A proline in an exposed loop marks the binding site on this target, a PAAR repeat-containing protein from Burkholderiaceae. The site also includes a methionine, several aspartates and a strand near the C-terminus.

The target sequence is: MKRFDIVKGDTTTAGGVVQRGDSGDLLNGREQAYENDPVMCPACGSVGVIKCDGPRHSMTGPDGRQAALSDDLCICKCEPHPKLIASQSTSYTEV

The starting design, a 70-residue minibinder, is: SMMEKLHALVDEYRPYFRIVFRVIEGEGVQLKVWEKNGGKPFKLVAHHIAKNYKELYKYAKKKLKDLKNQ

Computed backbone of the complex, before any changes:
């Protein structure tokens, strides 16, 4: 099963947008996103944070946080919590 | 499998380094390794793309051992 990498600018199922990632880990010039990175969610008007969810192997980036993957959660005021959508299908981990 | 061996290698070195690997379709499997940098953001000390998991495992096993022993 492939889970795709999430970068700054990627969206959620509720139209949210990942606001930033880690500048120490670039994927084709865009910051890789990690757990607790901010997501602006227009549907509920709040800034959410990425929460890792679902099957994965633990991998920690330069500041010790877990790398975000497709279908991870945006913890904002929305119920149910929106899911992250990768803007690409060429960079992934296999789970 | 070689993927599982690679994850086990990452688990072995997790106390010493920050480690991510990912598949880049059409290029291979990419490894990045960071280490402590005296209170500054962790420093990138390895960035390598190998053709497949087997070749990345060979690289990573030697590289991580060498980095730990420096």
């Amino acid at each position: 099963m492939k889970r795709f990498d999430i970068v700054k600018g990627d969206t959620t199922t509720a139209g949210g947008v990942v606001q930033r990632g880690d500048s120490g880990d670039l994927l084709n010039g865009r910051e890789q996103a990690y757990e607790n990175d901010p997501v602006m969610c227009p549907a509920c008007g709040s800034v959410g944070v990425i929460k890792c969810d679902g099957p994965r192997h633990s991998m920690t980036g330069p500041d010790g946080r877990q790398a975000a993957l497709s279908d991870d959660l945006c913890i904002c005021k929305c119920e149910p919590h929106p899911k992250l959508i990768a803007s690409q299908s060429t960079s992934y981990t296999e789970v | 499998s070689m993927m599982e061996k690679l994850h086990a290698l990452v688990d072995e070195y997790r106390p010493y380094f920050r480690i991510v690997f990912r598949v880049i379709e059409g290029e291979g499997v990419q490894l990045k390794v960071w280490e402590k940098n005296g209170g500054k953001p962790f420093k990138l000390v390895a960035h390598h793309i190998a053709k497949n998991y087997k070749e990345l495992y060979k690289y990573a096993k030697k590289k991580l051992k060498d980095l730990k022993n420096q």

All structures and binding effects described here come from a prediction model, and none from an experiment. Each mutation is made in the binder, on the running best.

What happens with p.Phe42Ile, which replaces a loop ring resting on target Pro62?

The design scores below the start and is set aside. Ile42 makes no lasting target contact, and binder Arg18 trades target Thr60 and Gly64 for Asp22 and Tyr34. A side chain branched next to the backbone may suit this loop poorly.

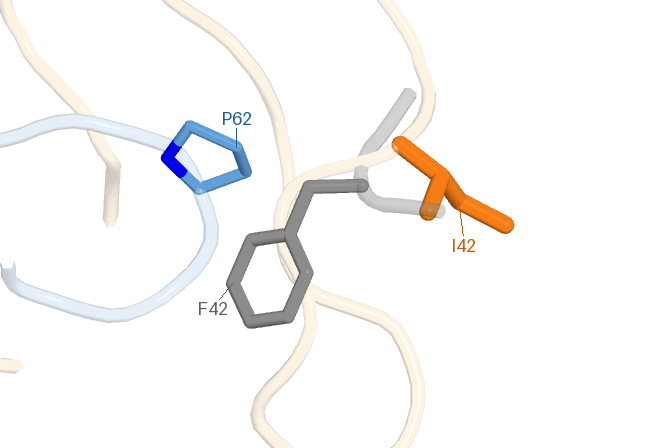
The p.Phe42Ile site beside target Pro62, with the old side chain gray, the new one orange and the target blue. Here and below, any dashes link polar atoms that lie close in one sampled model; some don't hold up in repeat predictions, and the text doesn't count them.

Binder Lys32, on the second strand, forms a salt bridge with target Asp25 and a hydrogen bond to the Leu26 backbone. How does p.Lys32Thr fare?

The calculation has no real preference, so lysine stays. Threonine loses both interactions, suggesting that they add little, perhaps because water competes for them.

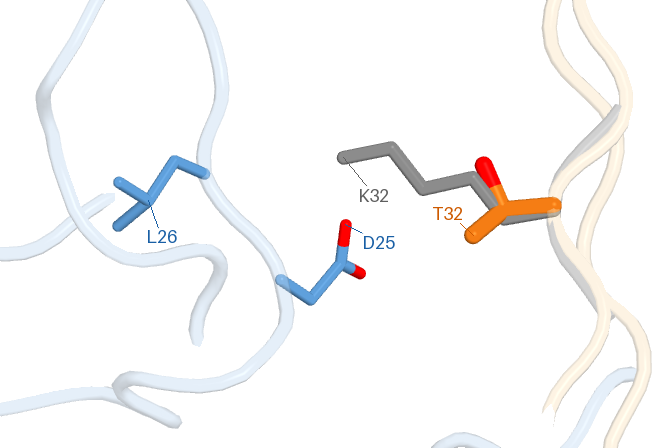
Mutation p.Lys32Thr with target Asp25 and Leu26.

On the same strand, Trp34 lies against target Asp25, Gly61 and Pro62 and hydrogen-bonds to the Gly24 backbone. What does p.Trp34Gln do?

Predicted stability is about the same, and tryptophan remains. Glutamine keeps the bond to target Gly24 and adds one to Asp22 as the binder shifts position. New polar contacts may offset the lost packing.

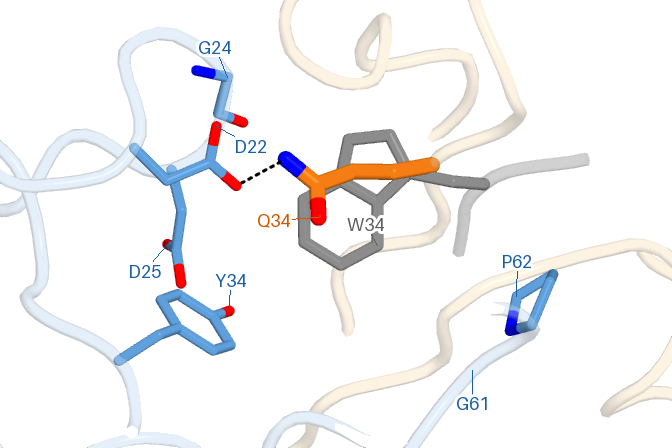
Mutation p.Trp34Gln with target Asp22, Gly24, Asp25, Tyr34, Gly61 and Pro62.

Binder Arg14, in the first helix, only grazes target Ser58. Does p.Arg14Tyr matter?

It scores level with the running best and is not kept. Tyrosine just brushes target Thr60, probably too lightly to count.

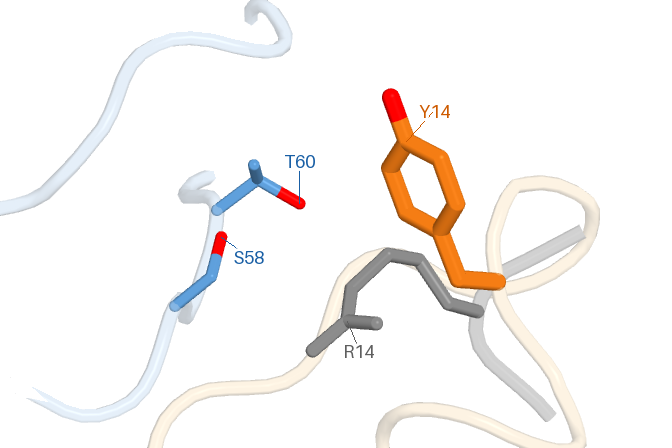
Mutation p.Arg14Tyr near target Ser58 and Thr60.

What about p.Arg14Lys, which preserves the positive charge beside target Ser58?

By the model, binding is about as likely as before, and arginine stays. Lysine makes the same faint contact, which may explain the tie.

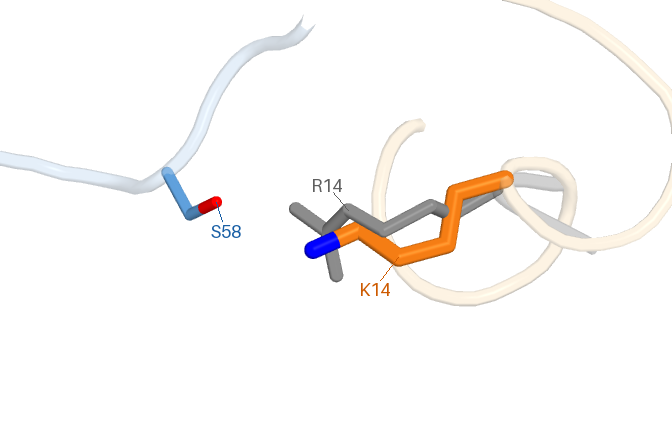
Mutation p.Arg14Lys near target Ser58.

Binder Met3, early in the first helix, leans on target Glu94. What follows from p.Met3Lys?

The design is neither favored nor disfavored by the calculation and is dropped. Despite their opposite charges, lysine hardly reaches target Glu94, while binder Val23 now packs there, possibly compensating.

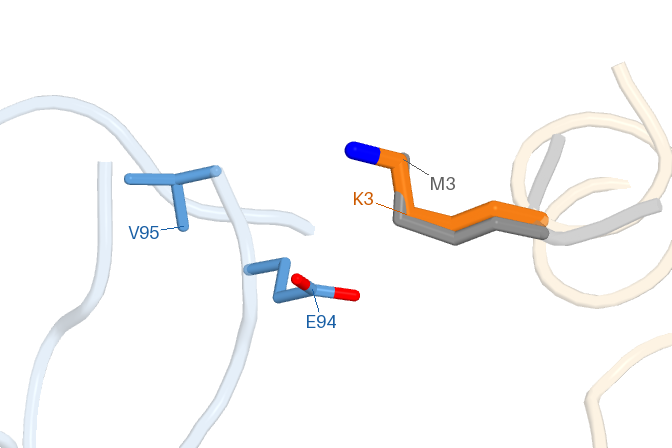
Mutation p.Met3Lys with target Glu94 and Val95.

From the second helix, binder Tyr53 both packs against and hydrogen-bonds to target Glu94. How does p.Tyr53His compare?

It is predicted to destabilize the complex, so tyrosine is retained. Histidine holds no consistent target contact, probably because it is too short to reach the glutamate.

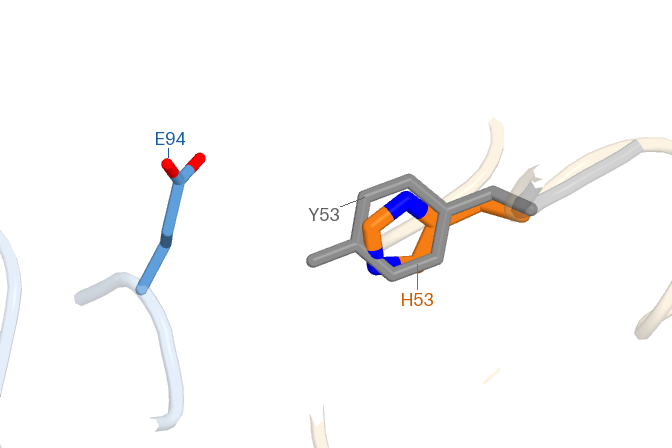
Mutation p.Tyr53His with target Glu94.

Binder Arg18, on the first strand, stretches over target Thr60, Gly61, Pro62 and Gly64, hydrogen-bonding to the Pro62 backbone. What is the effect of p.Arg18Asn?

The calculation favors this design, which becomes the running best. Asparagine packs against target Thr60 and hydrogen-bonds to it. Elsewhere, binder Glu25 pairs with target Lys2 and binder Lys40 meets target Asp63, while binder Trp34 loses its hydrogen bond. A short polar side chain may fit this loop better than a long, flexible one.

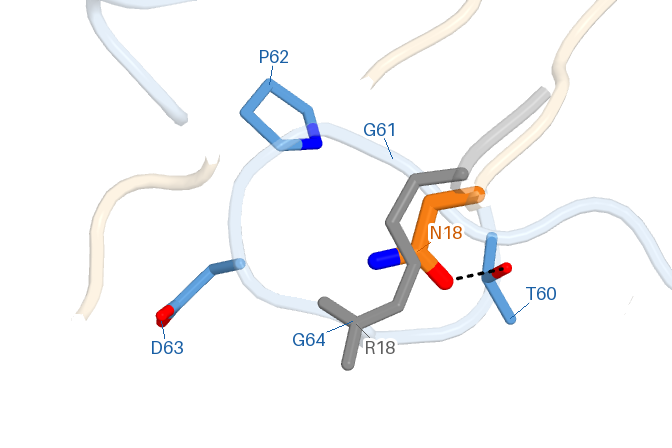
Mutation p.Arg18Asn against the target loop from Thr60 to Gly64.

Binder Ile19 shares a backbone hydrogen bond with target Thr60. Does shortening it with p.Ile19Val change anything?

The two designs score alike, and isoleucine stays. Valine keeps the bond, as might be expected when a contact runs through the main chain and both residues suit a strand.

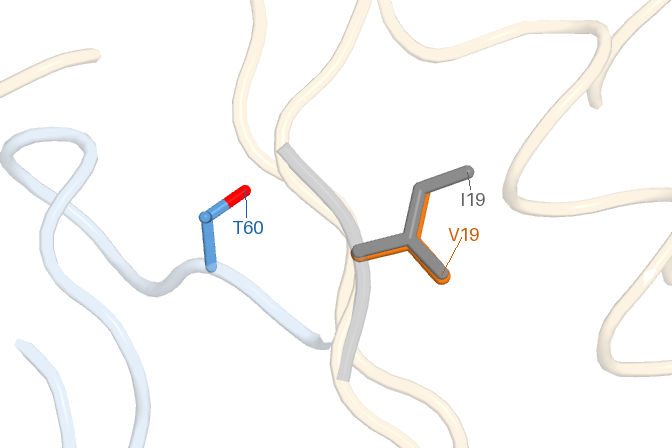
Mutation p.Ile19Val with target Thr60.

Further along the first strand, binder Phe21 presses against target Met59. How does p.Phe21Val turn out?

This design is more likely to bind, by the model, and is carried forward. Valine still meets target Met59, and binder Arg22 and Val23 gain packing on target Asp5 and Glu94, respectively. A smaller, strand-favoring residue may let the strand settle more snugly.

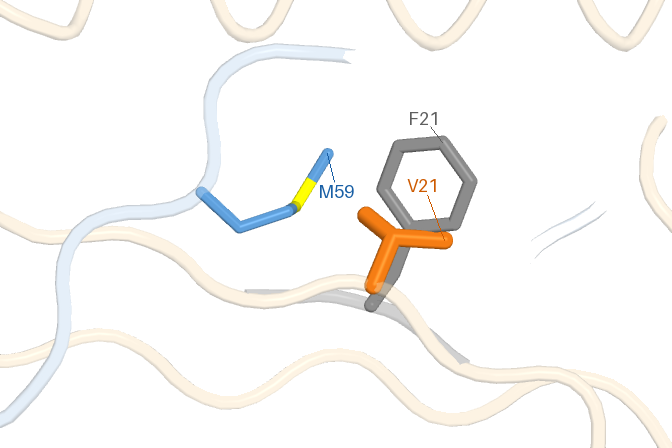
Mutation p.Phe21Val with target Met59.

What comes of p.Ile24Met, where the binder's isoleucine sits against target Ser91?

Little changes in predicted stability, so the running best stands. Methionine skims target Leu27, Thr90 and Ser91, apparently exchanging a firmer contact for looser ones.

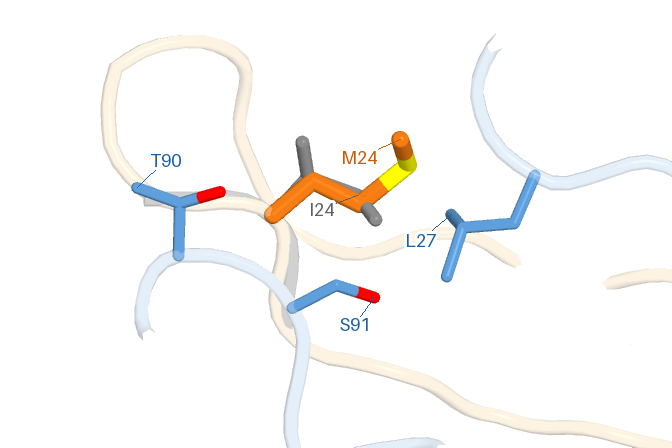
Mutation p.Ile24Met with target Leu27, Thr90 and Ser91.

Binder Phe42 now touches target Pro62 and Asp63 and shares a backbone hydrogen bond with Pro62. What does removing its side chain with p.Phe42Gly do?

The design scores above the running best and replaces it. Glycine keeps the backbone bond, binder Pro41 takes over from Lys40 against target Asp63, and binder Ile19 gains a bond to target Thr60. Backbone shape may matter more than bulk here, with glycine allowing a turn that isoleucine resists, although the two are tested in different backgrounds.

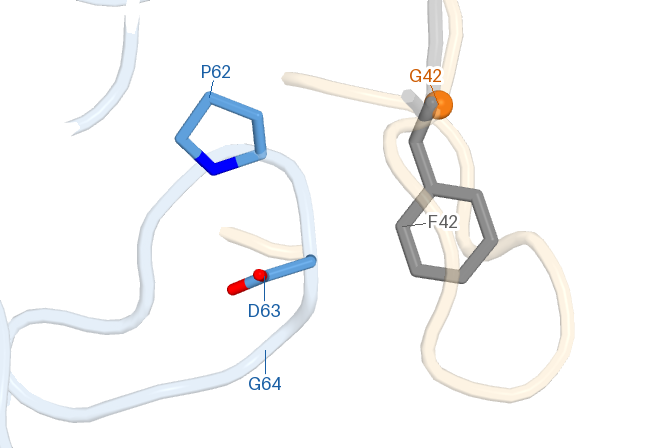
Mutation p.Phe42Gly with target Pro62, Asp63 and Gly64.

Binder Glu25, in a loop, pairs backbones with target Thr90, packs against Thr90 and Tyr92, and hydrogen-bonds to Tyr92. How does the charge reversal p.Glu25Lys fare?

It scores about the same and is not adopted. Lysine loses target Tyr92 but keeps the Thr90 contacts, which suggests that charge matters little here.

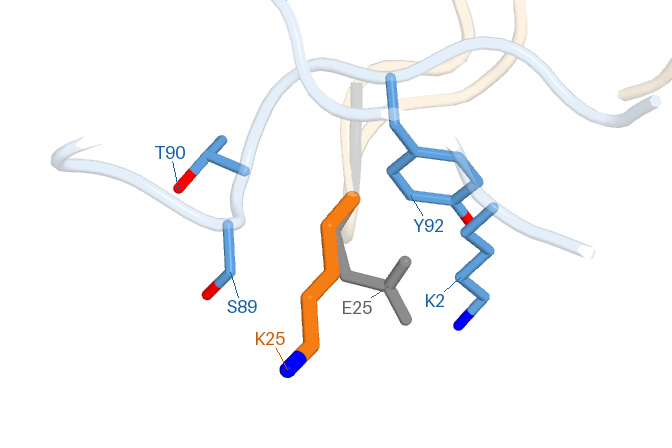
Mutation p.Glu25Lys with target Lys2, Ser89, Thr90 and Tyr92.

And p.Glu25Asp, which shortens the acid lying against target Thr90 and Tyr92?

The calculation is indifferent, leaving glutamate in place. Aspartate reproduces its contacts. The backbone bond, common to all three residues, may be what counts.

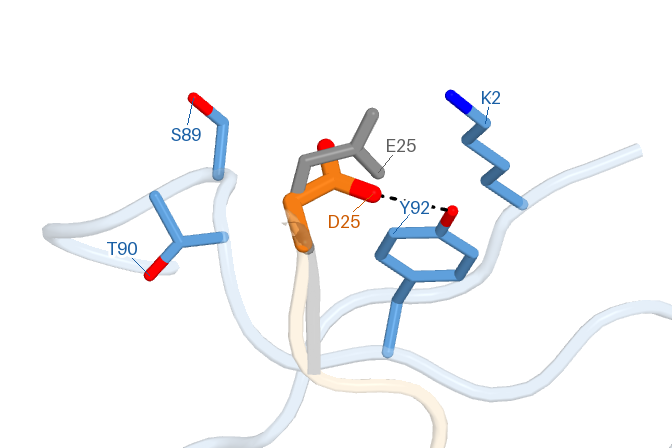
Mutation p.Glu25Asp with target Lys2, Ser89, Thr90 and Tyr92.

Binder Phe17, in the loop before the first strand, makes glancing contact with target Thr60. What results from p.Phe17Leu?

The model finds binding about equally likely, and phenylalanine stays. Leucine is similarly peripheral, and added packing by binder Arg14, Arg22 and Ile24 brings no evident benefit.

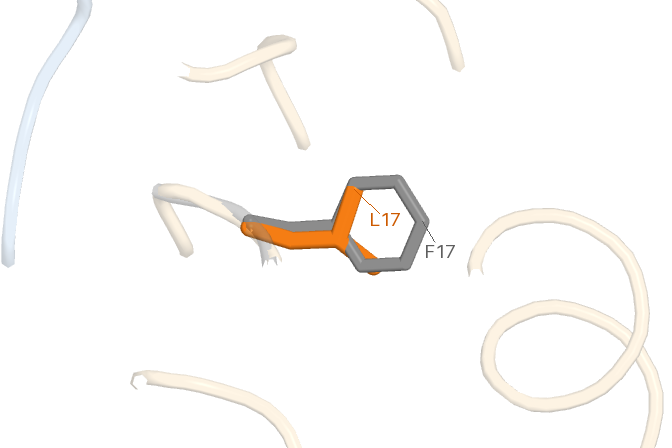
Mutation p.Phe17Leu, with no target residue close enough to be drawn.

By now, binder Ile24 only brushes target Thr90 and Ser91. Where does p.Ile24Leu land?

It scores alongside the running best, which is unchanged. Leucine packs against target Ser91, but binder Arg22 and Lys32 lose hydrogen bonds to target Gln32 and Leu26, so the effects may cancel.

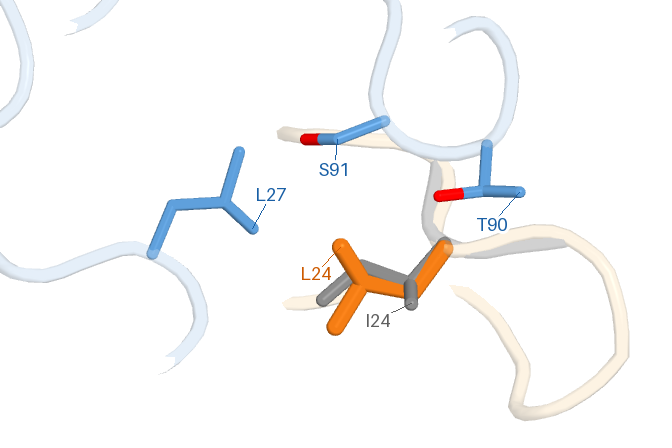
Mutation p.Ile24Leu with target Leu27, Thr90 and Ser91.

In the running best, binder Arg14 rests on target Ser58 and hydrogen-bonds to Ser58 and Thr60. What does p.Arg14Met bring?

The complex is predicted to be about as stable, and arginine is kept. Methionine lies against target Ser58 and Met59, so packing may substitute for the hydrogen bonds, or the position may simply contribute little.

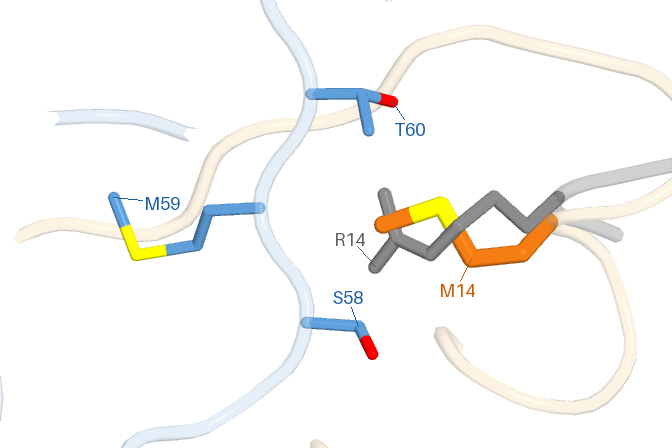
Mutation p.Arg14Met with target Ser58, Met59 and Thr60.

The best design overall is p.Arg18Asn/p.Phe21Val/p.Phe42Gly, which scores far above the start and has a confidently predicted interface.

Its sequence is: SMMEKLHALVDEYRPYFNIVVRVIEGEGVQLKVWEKNGGKPGKLVAHHIAKNYKELYKYAKKKLKDLKNQ

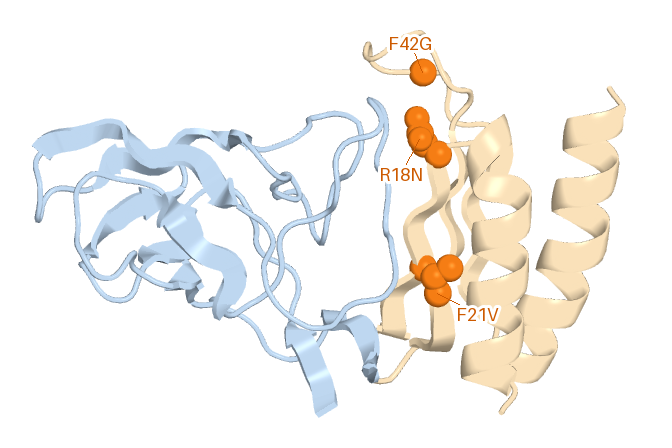
The final complex, with the target pale blue, the binder pale orange and side chains that differ from the start as orange spheres.

Against this target, the predictions favor a binder held by backbone hydrogen bonds, running from its positions 19, 23, 25 and 42 to target Thr60, Tyr92, Thr90 and Pro62, respectively. Near the target loop from Met59 to Asp63, they prefer compact binder residues: a short polar asparagine at 18, a small strand-forming valine at 21 and a flexible glycine at 42. At binder position 53, they favor a side chain long enough to hydrogen-bond to target Glu94, as tyrosine does.

Binder Arg22 forms salt bridges with target Asp5 and Asp25, and binder Val20 covers target Met59, but neither is varied, so their importance is inferred from structure alone. Binder positions 3, 14, 17, 19, 24, 25, 32 and 34 tolerate the replacements tried, without predicted gain. The choices to avoid, by the calculation, are isoleucine at 42 and histidine at 53, along with a return to the bulkier starting residues at 18, 21 and 42.